# Refining a minibinder against a Nocardia helix-turn-helix protein

The binder covers a mostly helical surface of its target, a helix-turn-helix protein from Nocardia. Small and hydrophobic residues lie there alongside a tyrosine, threonines and several positively charged side chains.

Target sequence: MTDDEPTTPATAVHHDQRRDVLTPARLVDKHGEYGQYGFTLGTLAYWRHIGYGPASFTLGRRVFYRRTDVEKWITEQEERTRRGGTAAA

The starting binder, 68 residues in three helices: MDPFQRAFHAENDEIDRAGPSNIGASIAADQAFLERLRANPLYSEFSDRHKAFLDDFELELDELDRAR

Backbone model:
């Protein structure tokens, strides 16, 4: 079973950097990995306008999100709004 | 209540419910929604910041549309 696992960091880093970066289009994709959250282009844009939502950055006029920032924000919302999941007593 | 937030969130909920099947459909839906917001009878009561946001959002949609 011991397969060769020579991860090629240079190749993985090159392609994985693209995987680590998401666009608004990827977040709103109904069939994508975040489709269950019901994001829309309008909601994401408004959140950026008011400084809410996942952290983002721009390259020119194009908006990007790092996957880790999206995941962090979602986790923070779950923790902030959780009810009945953690006994206070 | 804030008439912008009420109208804006209602439109986004509708787009989410409609479930556009691809990015082109999503862009078109949001462009149509911008048209409806600008035609909203309460548009004159939207703040200047909200109107500027709508203009900026239109530019974002144009860029997304051009890039695909």
């Amino acid at each position: 079973m011991t397969d060769d696992e020579p991860t090629t960091p240079a190749t993985a880093v090159h392609h994985d950097q693209r995987r680590d970066v998401l666009t608004p289009a990827r977040l709103v994709d109904k069939h994508g990995e975040y489709g269950q959250y019901g994001f829309t282009l309008g909601t994401l844009a408004y959140w950026r306008h008011i400084g809410y939502g996942p952290a983002s950055f721009t390259l020119g006029r194009r908006v990007f999100y790092r996957r880790t920032d999206v995941e962090k924000w979602i986790t923070e919302q779950e923790e902030r709004t959780r009810r009945g999941g953690t006994a206070a007593a | 209540m804030d008439p912008f937030q009420r109208a804006f969130h209602a439109e986004n909920d509708e787009i989410d419910r409609a479930g556009p099947s691809n990015i082109g459909a999503s862009i078109a839906a949001d462009q149509a929604f911008l048209e409806r917001l600008r035609a909203n009878p309460l548009y004159s009561e939207f703040s200047d910041r909200h109107k500027a946001f709508l203009d900026d959002f239109e530019l974002e949609l144009d860029e997304l549309d051009r890039a695909r």

All structures and outcomes here are computed from models of the interface, rather than measured. Each step alters the working design, meaning the best binder so far, and changes always refer to binder residues.

## 1. F8W+E60L

Does F8W+E60L improve binding to the target? No, predicted binding is far worse.

Binder F8, in the first helix, rests against target G42 and Y46, while E60, in the third, forms a salt bridge with target R48. The variant cannot be placed reliably. Tryptophan may be too bulky and leucine cannot pair with a charge, so either could be responsible.

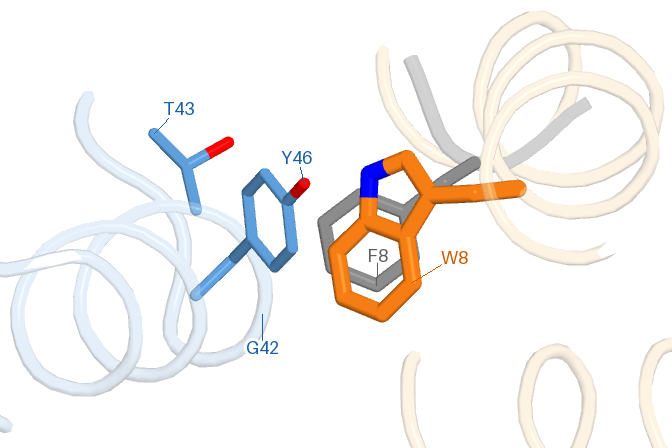
F8W near target G42, T43 and Y46, with the old side chain gray, the new one orange and target residues blue. Dashes in these pictures mark polar contacts in a single prediction; the discussion ignores those that don't recur across predictions.

## 2. F8H+D30I

How does F8H+D30I compare with the working design in affinity? It is predicted to fall far short.

Histidine puts a smaller, more polar ring where binder F8 meets target G42 and Y46. Isoleucine replaces a second-helix aspartate that only grazes target L41 and G42. No dependable binding arrangement emerges, and the two effects cannot be separated.

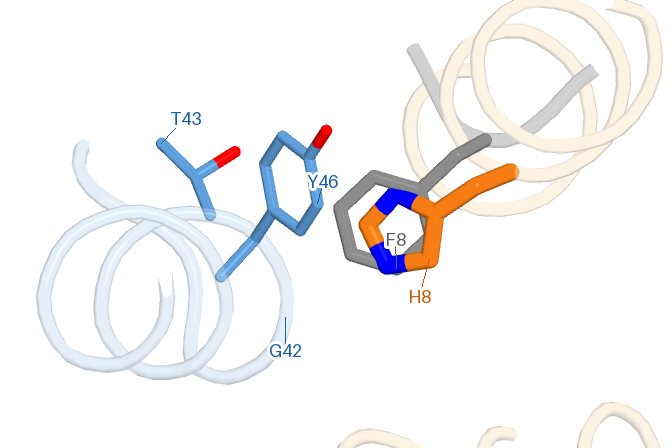
F8H beside target G42, T43 and Y46.

## 3. P20N+I23L

Does P20N+I23L weaken or strengthen binding? It weakens predicted binding.

Binder loop position 20 still brushes target K30, and position 23, in the second helix, still lies against target A25. Elsewhere, binder L61 loses its packing with target L41, though binder N12 and R49 gain contacts with target T40 and H49, respectively. These mixed shifts offer no clear explanation.

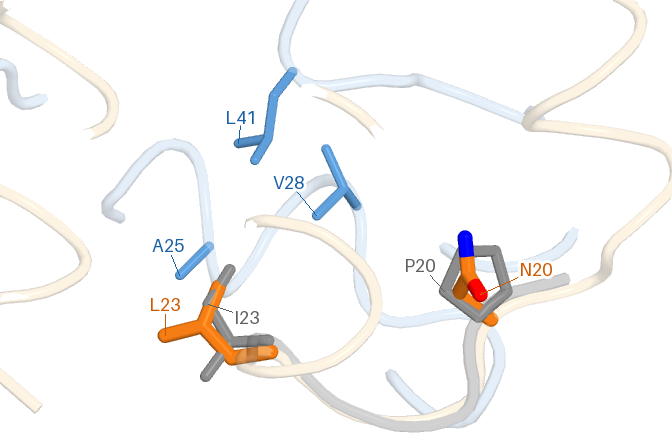
I23L and P20N, with target A25, V28 and L41.

## 4. E60K+L64A

Does E60K+L64A improve binding? No, the model makes it much worse.

Lysine reverses the charge that pairs with target R48, and alanine removes most of a third-helix side chain that covers target L41. Repulsion and lost hydrophobic contact are both plausible, but the variant's position on the target is uncertain.

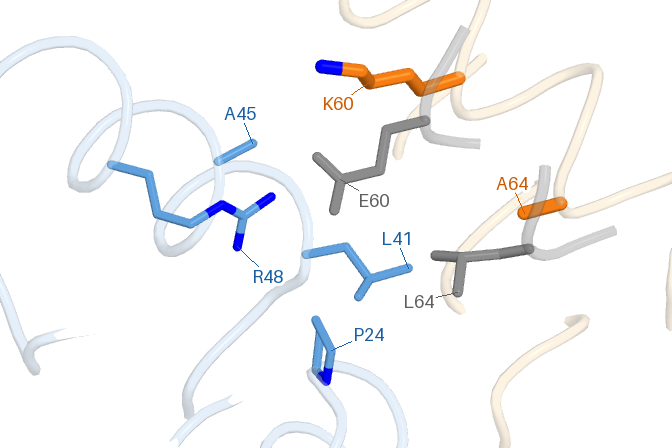
E60K and L64A, with target P24, L41, A45 and R48.

## 5. F53I

How does F53I measure up against the working design? Its expected affinity is far lower.

Binder F53, in the third helix, lies against target A45, Y46 and H49. With isoleucine alone substituted, the model finds no convincing fit. A shorter, branched side chain probably cannot span the surface that the flat ring covers.

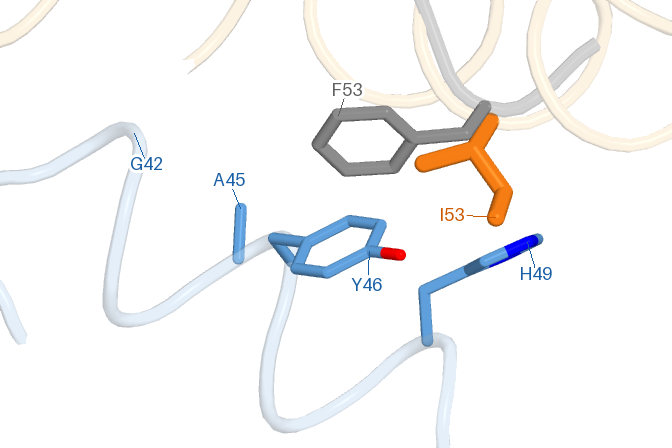
F53I laid onto the earlier design's pose, with target G42, A45, Y46 and H49.

## 6. F53M

Does F53M weaken or strengthen binding? It weakens computed binding, though less than isoleucine does.

Methionine keeps the contacts with target A45, Y46 and H49. Farther off, binder E63 loses its salt bridge to target R61, and binder S21 gains a backbone hydrogen bond with target H31. A flexible chain seems to reach this patch without fully replacing an aromatic ring.

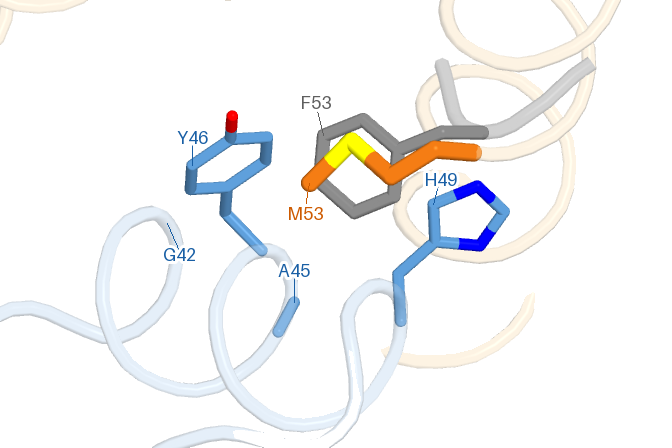
F53M beside target G42, A45, Y46 and H49.

## 7. L61Y

Does L61Y improve binding? No, it is predicted to make binding far worse.

Binder L61, in the third helix, sits against target L41, whereas the tyrosine variant has no trustworthy placement. The larger, hydroxyl-bearing ring may crowd the interface or disturb the binder's own helices.

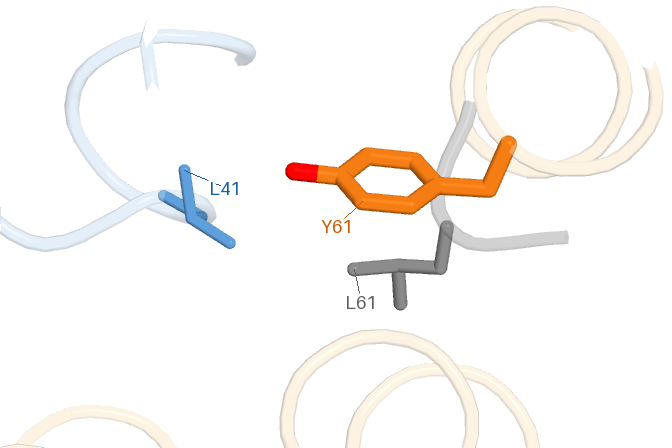
L61Y next to target L41.

## 8. F8M+Q31R

How does F8M+Q31R compare with the working design? It trails far behind in modelled affinity.

Binder Q31, in the second helix, has no stable target contact, so suspicion falls on losing the F8 ring from target G42 and Y46. That remains an inference, since the changes come together and the resulting complex is uncertain.

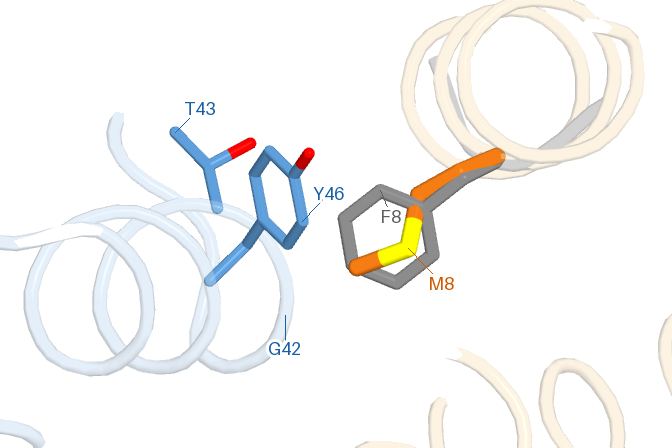
F8M laid onto the earlier design's pose, with target G42, T43 and Y46.

## 9. E63D+L64V

Does E63D+L64V weaken or strengthen binding? The prediction is weaker binding.

Both third-helix side chains get shorter. Binder D63 keeps the salt bridge to target R61 but loses the packing against target R62, and V64 no longer holds target L41. Reduced reach is the likely cost, despite a new backbone hydrogen bond between binder S21 and target H31.

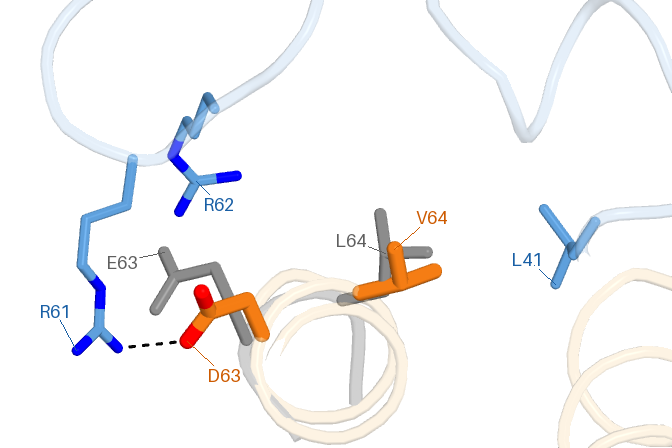
E63D and L64V, with target L41, R61 and R62.

## 10. D30N+A32G

Does D30N+A32G improve binding? Yes, predicted binding improves, and both changes enter the working design.

In the binder's second helix, position 30 still only skims target L41 and G42, and position 32 has no lasting target contact. Binder D16 gains a salt bridge to target K30, and E63 settles against target R61, while binder L61 leaves target L41. Removing a charge near a nonpolar surface may help, but neither change is tested alone.

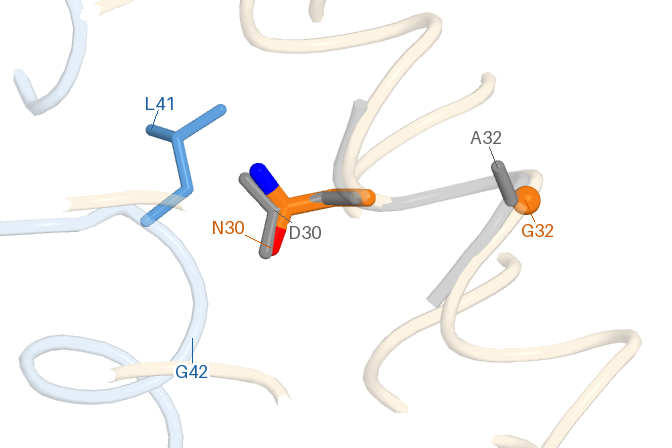
D30N and A32G, with target L41 and G42.

## 11. I15R

How does I15R compare with the new working design? Its predicted affinity falls far short.

Binder I15, in the first helix, just brushes target T40. Arginine also approaches target G42 and T43 without holding them. Nearby, binder F8 loses its packing with target G42, N12 its hydrogen bond to target T40, and D16 its salt bridge to target K30. The long, charged side chain appears to unsettle its neighbours.

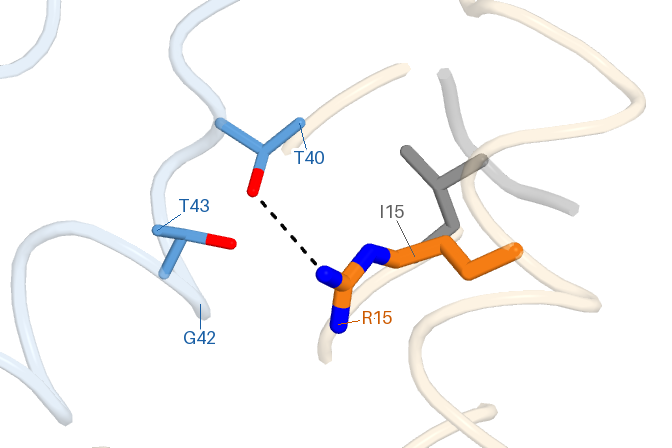
I15R near target T40, G42 and T43.

## 12. D16Q

Does D16Q weaken or strengthen binding? It strengthens modelled binding and is carried forward.

This first-helix position trades its salt bridge with target K30 for packing against target G38, and binder G19 gains a backbone hydrogen bond with that lysine. Exposed salt bridges often contribute little, so the longer, neutral glutamine may suit this target loop better.

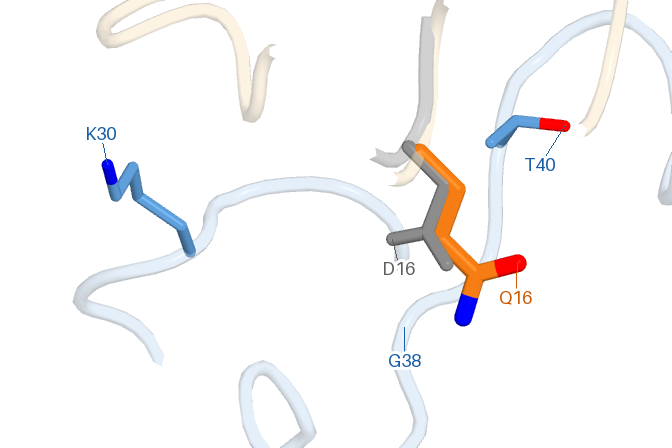
D16Q with target K30, G38 and T40.

## 13. S26E+N30T

Does S26E+N30T improve binding? No, it is computed to be roughly neutral, and neither change is kept.

Binder S26, in the second helix, hardly reaches target V28 and L41, whereas glutamate presses against both and hydrogen-bonds to the L41 backbone. Threonine, however, loses the hydrogen bond that binder N30 now makes to the backbone of target G42. Gain and loss may cancel.

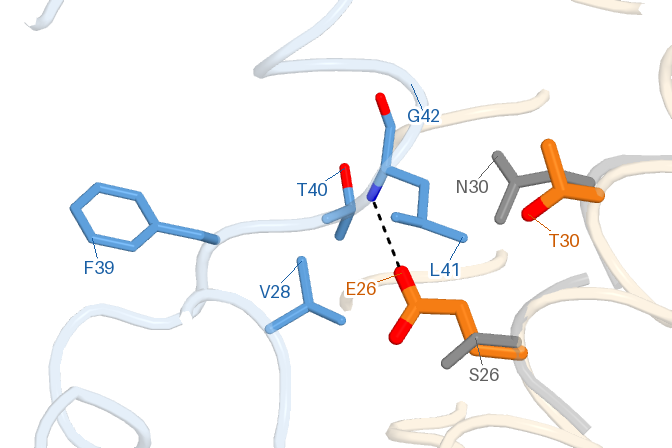
S26E and N30T, with target V28, F39, T40, L41 and G42.

## 14. Q5Y+F8D

How does Q5Y+F8D fare against the working design? It is expected to bind far more weakly.

In the first helix, tyrosine keeps the hydrogen bond from binder position 5 to target Y46 and adds packing there. Aspartate at position 8 loses hold of target G42 and Y46, and binder N12 loses its hydrogen bonds to target T40 and T43. A short, charged group is probably a poor substitute for the ring.

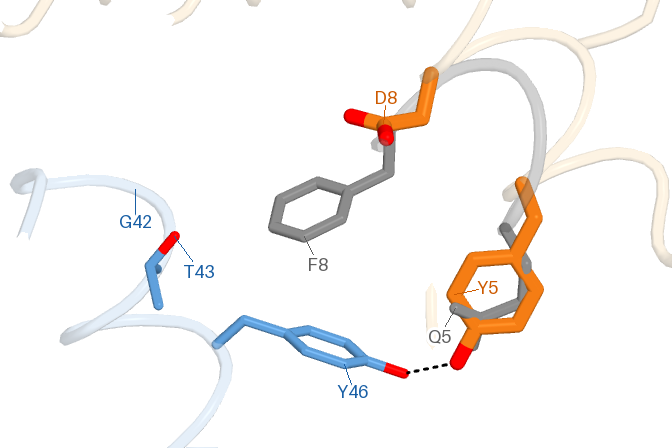
F8D and Q5Y, with target G42, T43 and Y46.

## 15. N12D+S44G

Does N12D+S44G weaken or strengthen binding? It strengthens predicted binding, and both changes are kept.

Binder D12, in the first helix, retains the hydrogen bonds to target T40 and T43 and now also nestles against T40. Binder Q16 gains a hydrogen bond to the backbone of target G38. A carboxylate may accept hydrogen bonds from the threonines more strongly, although S44G, in a loop without steady target contact, could contribute indirectly.

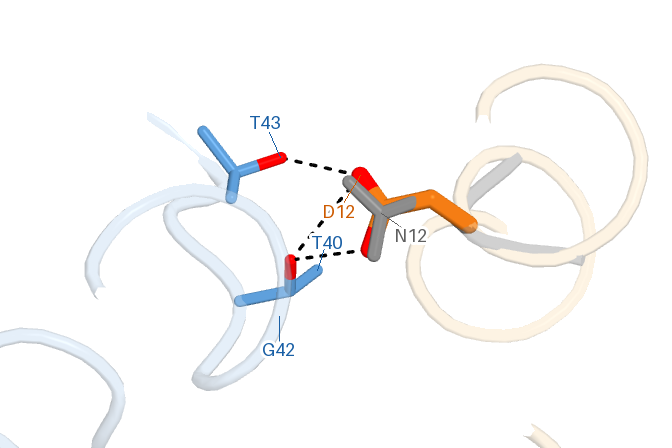
N12D beside target T40, G42 and T43.

## 16. A25E

Does A25E improve binding? No, modelled binding is about the same, and the change is dropped.

Neither side chain at this second-helix position engages the target consistently, which may explain the tolerance. Binder F8 picks up packing with target T43, while Q16 loses its packing with target G38.

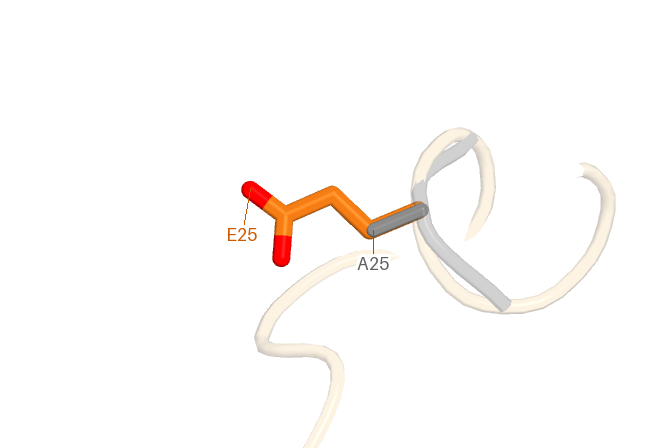
A25E, with no target residue close enough to draw.

## 17. E45Q

How does E45Q compare with the working design? It matches it closely in predicted affinity and is not adopted.

This binder loop position has no persistent target contact before or after, so its charge seems to matter little.

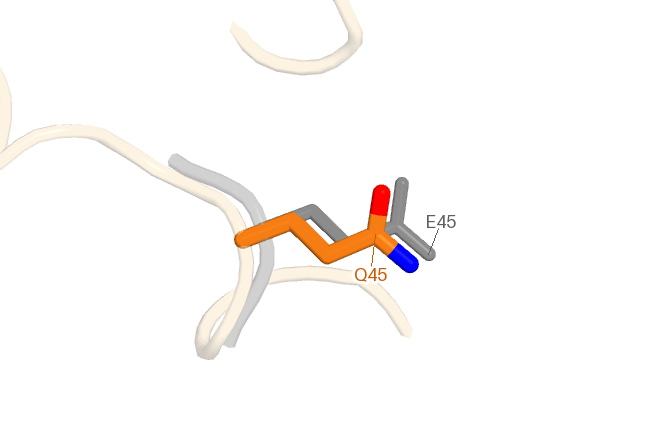
E45Q, with no target residue near enough to show.

## The resulting design

The best design comes from step 15 and carries N12D+D16Q+D30N+A32G+S44G. It is predicted to bind far better than the start, with a confidently modelled interface.

Final sequence: MDPFQRAFHAEDDEIQRAGPSNIGASIAANQGFLERLRANPLYGEFSDRHKAFLDDFELELDELDRAR

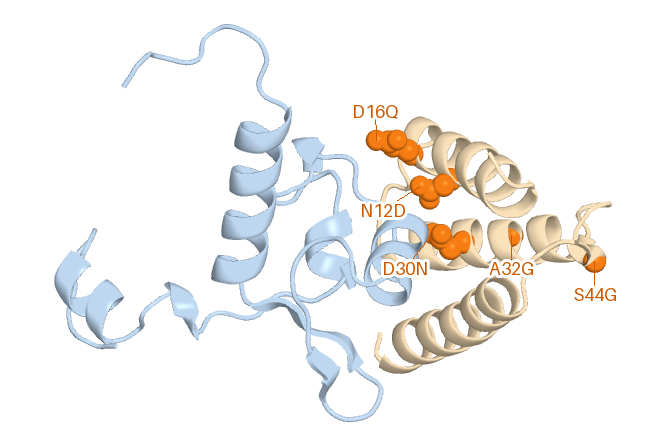
The whole final complex, with the target pale blue, the binder pale orange and side chains that differ from the start as orange spheres.

## What does this target want from a binder?

The predictions favor an aromatic centre: binder F4, F8, F53 and F57 over the target helix bearing L41, G42, A45, Y46 and H49. The case for F53 is direct. Every F8 replacement fares far worse, though always with a second change, and F4 and F57 are untested.

Around that centre, the models favor binder glutamate at 60 facing target R48, leucine at 64 reaching target L41, and glutamine at 16 beside target G38. Aspartate at 12, by the target threonines, and asparagine at 30, by target G42, also appear suitable. Of these, only position 16 is tested alone.

The predictions argue against arginine at binder position 15, tyrosine at 61, shortening 63 and 64 together, and giving up the phenylalanines at 8 and 53. Charge changes at 25 and 45, away from the interface, make little computed difference.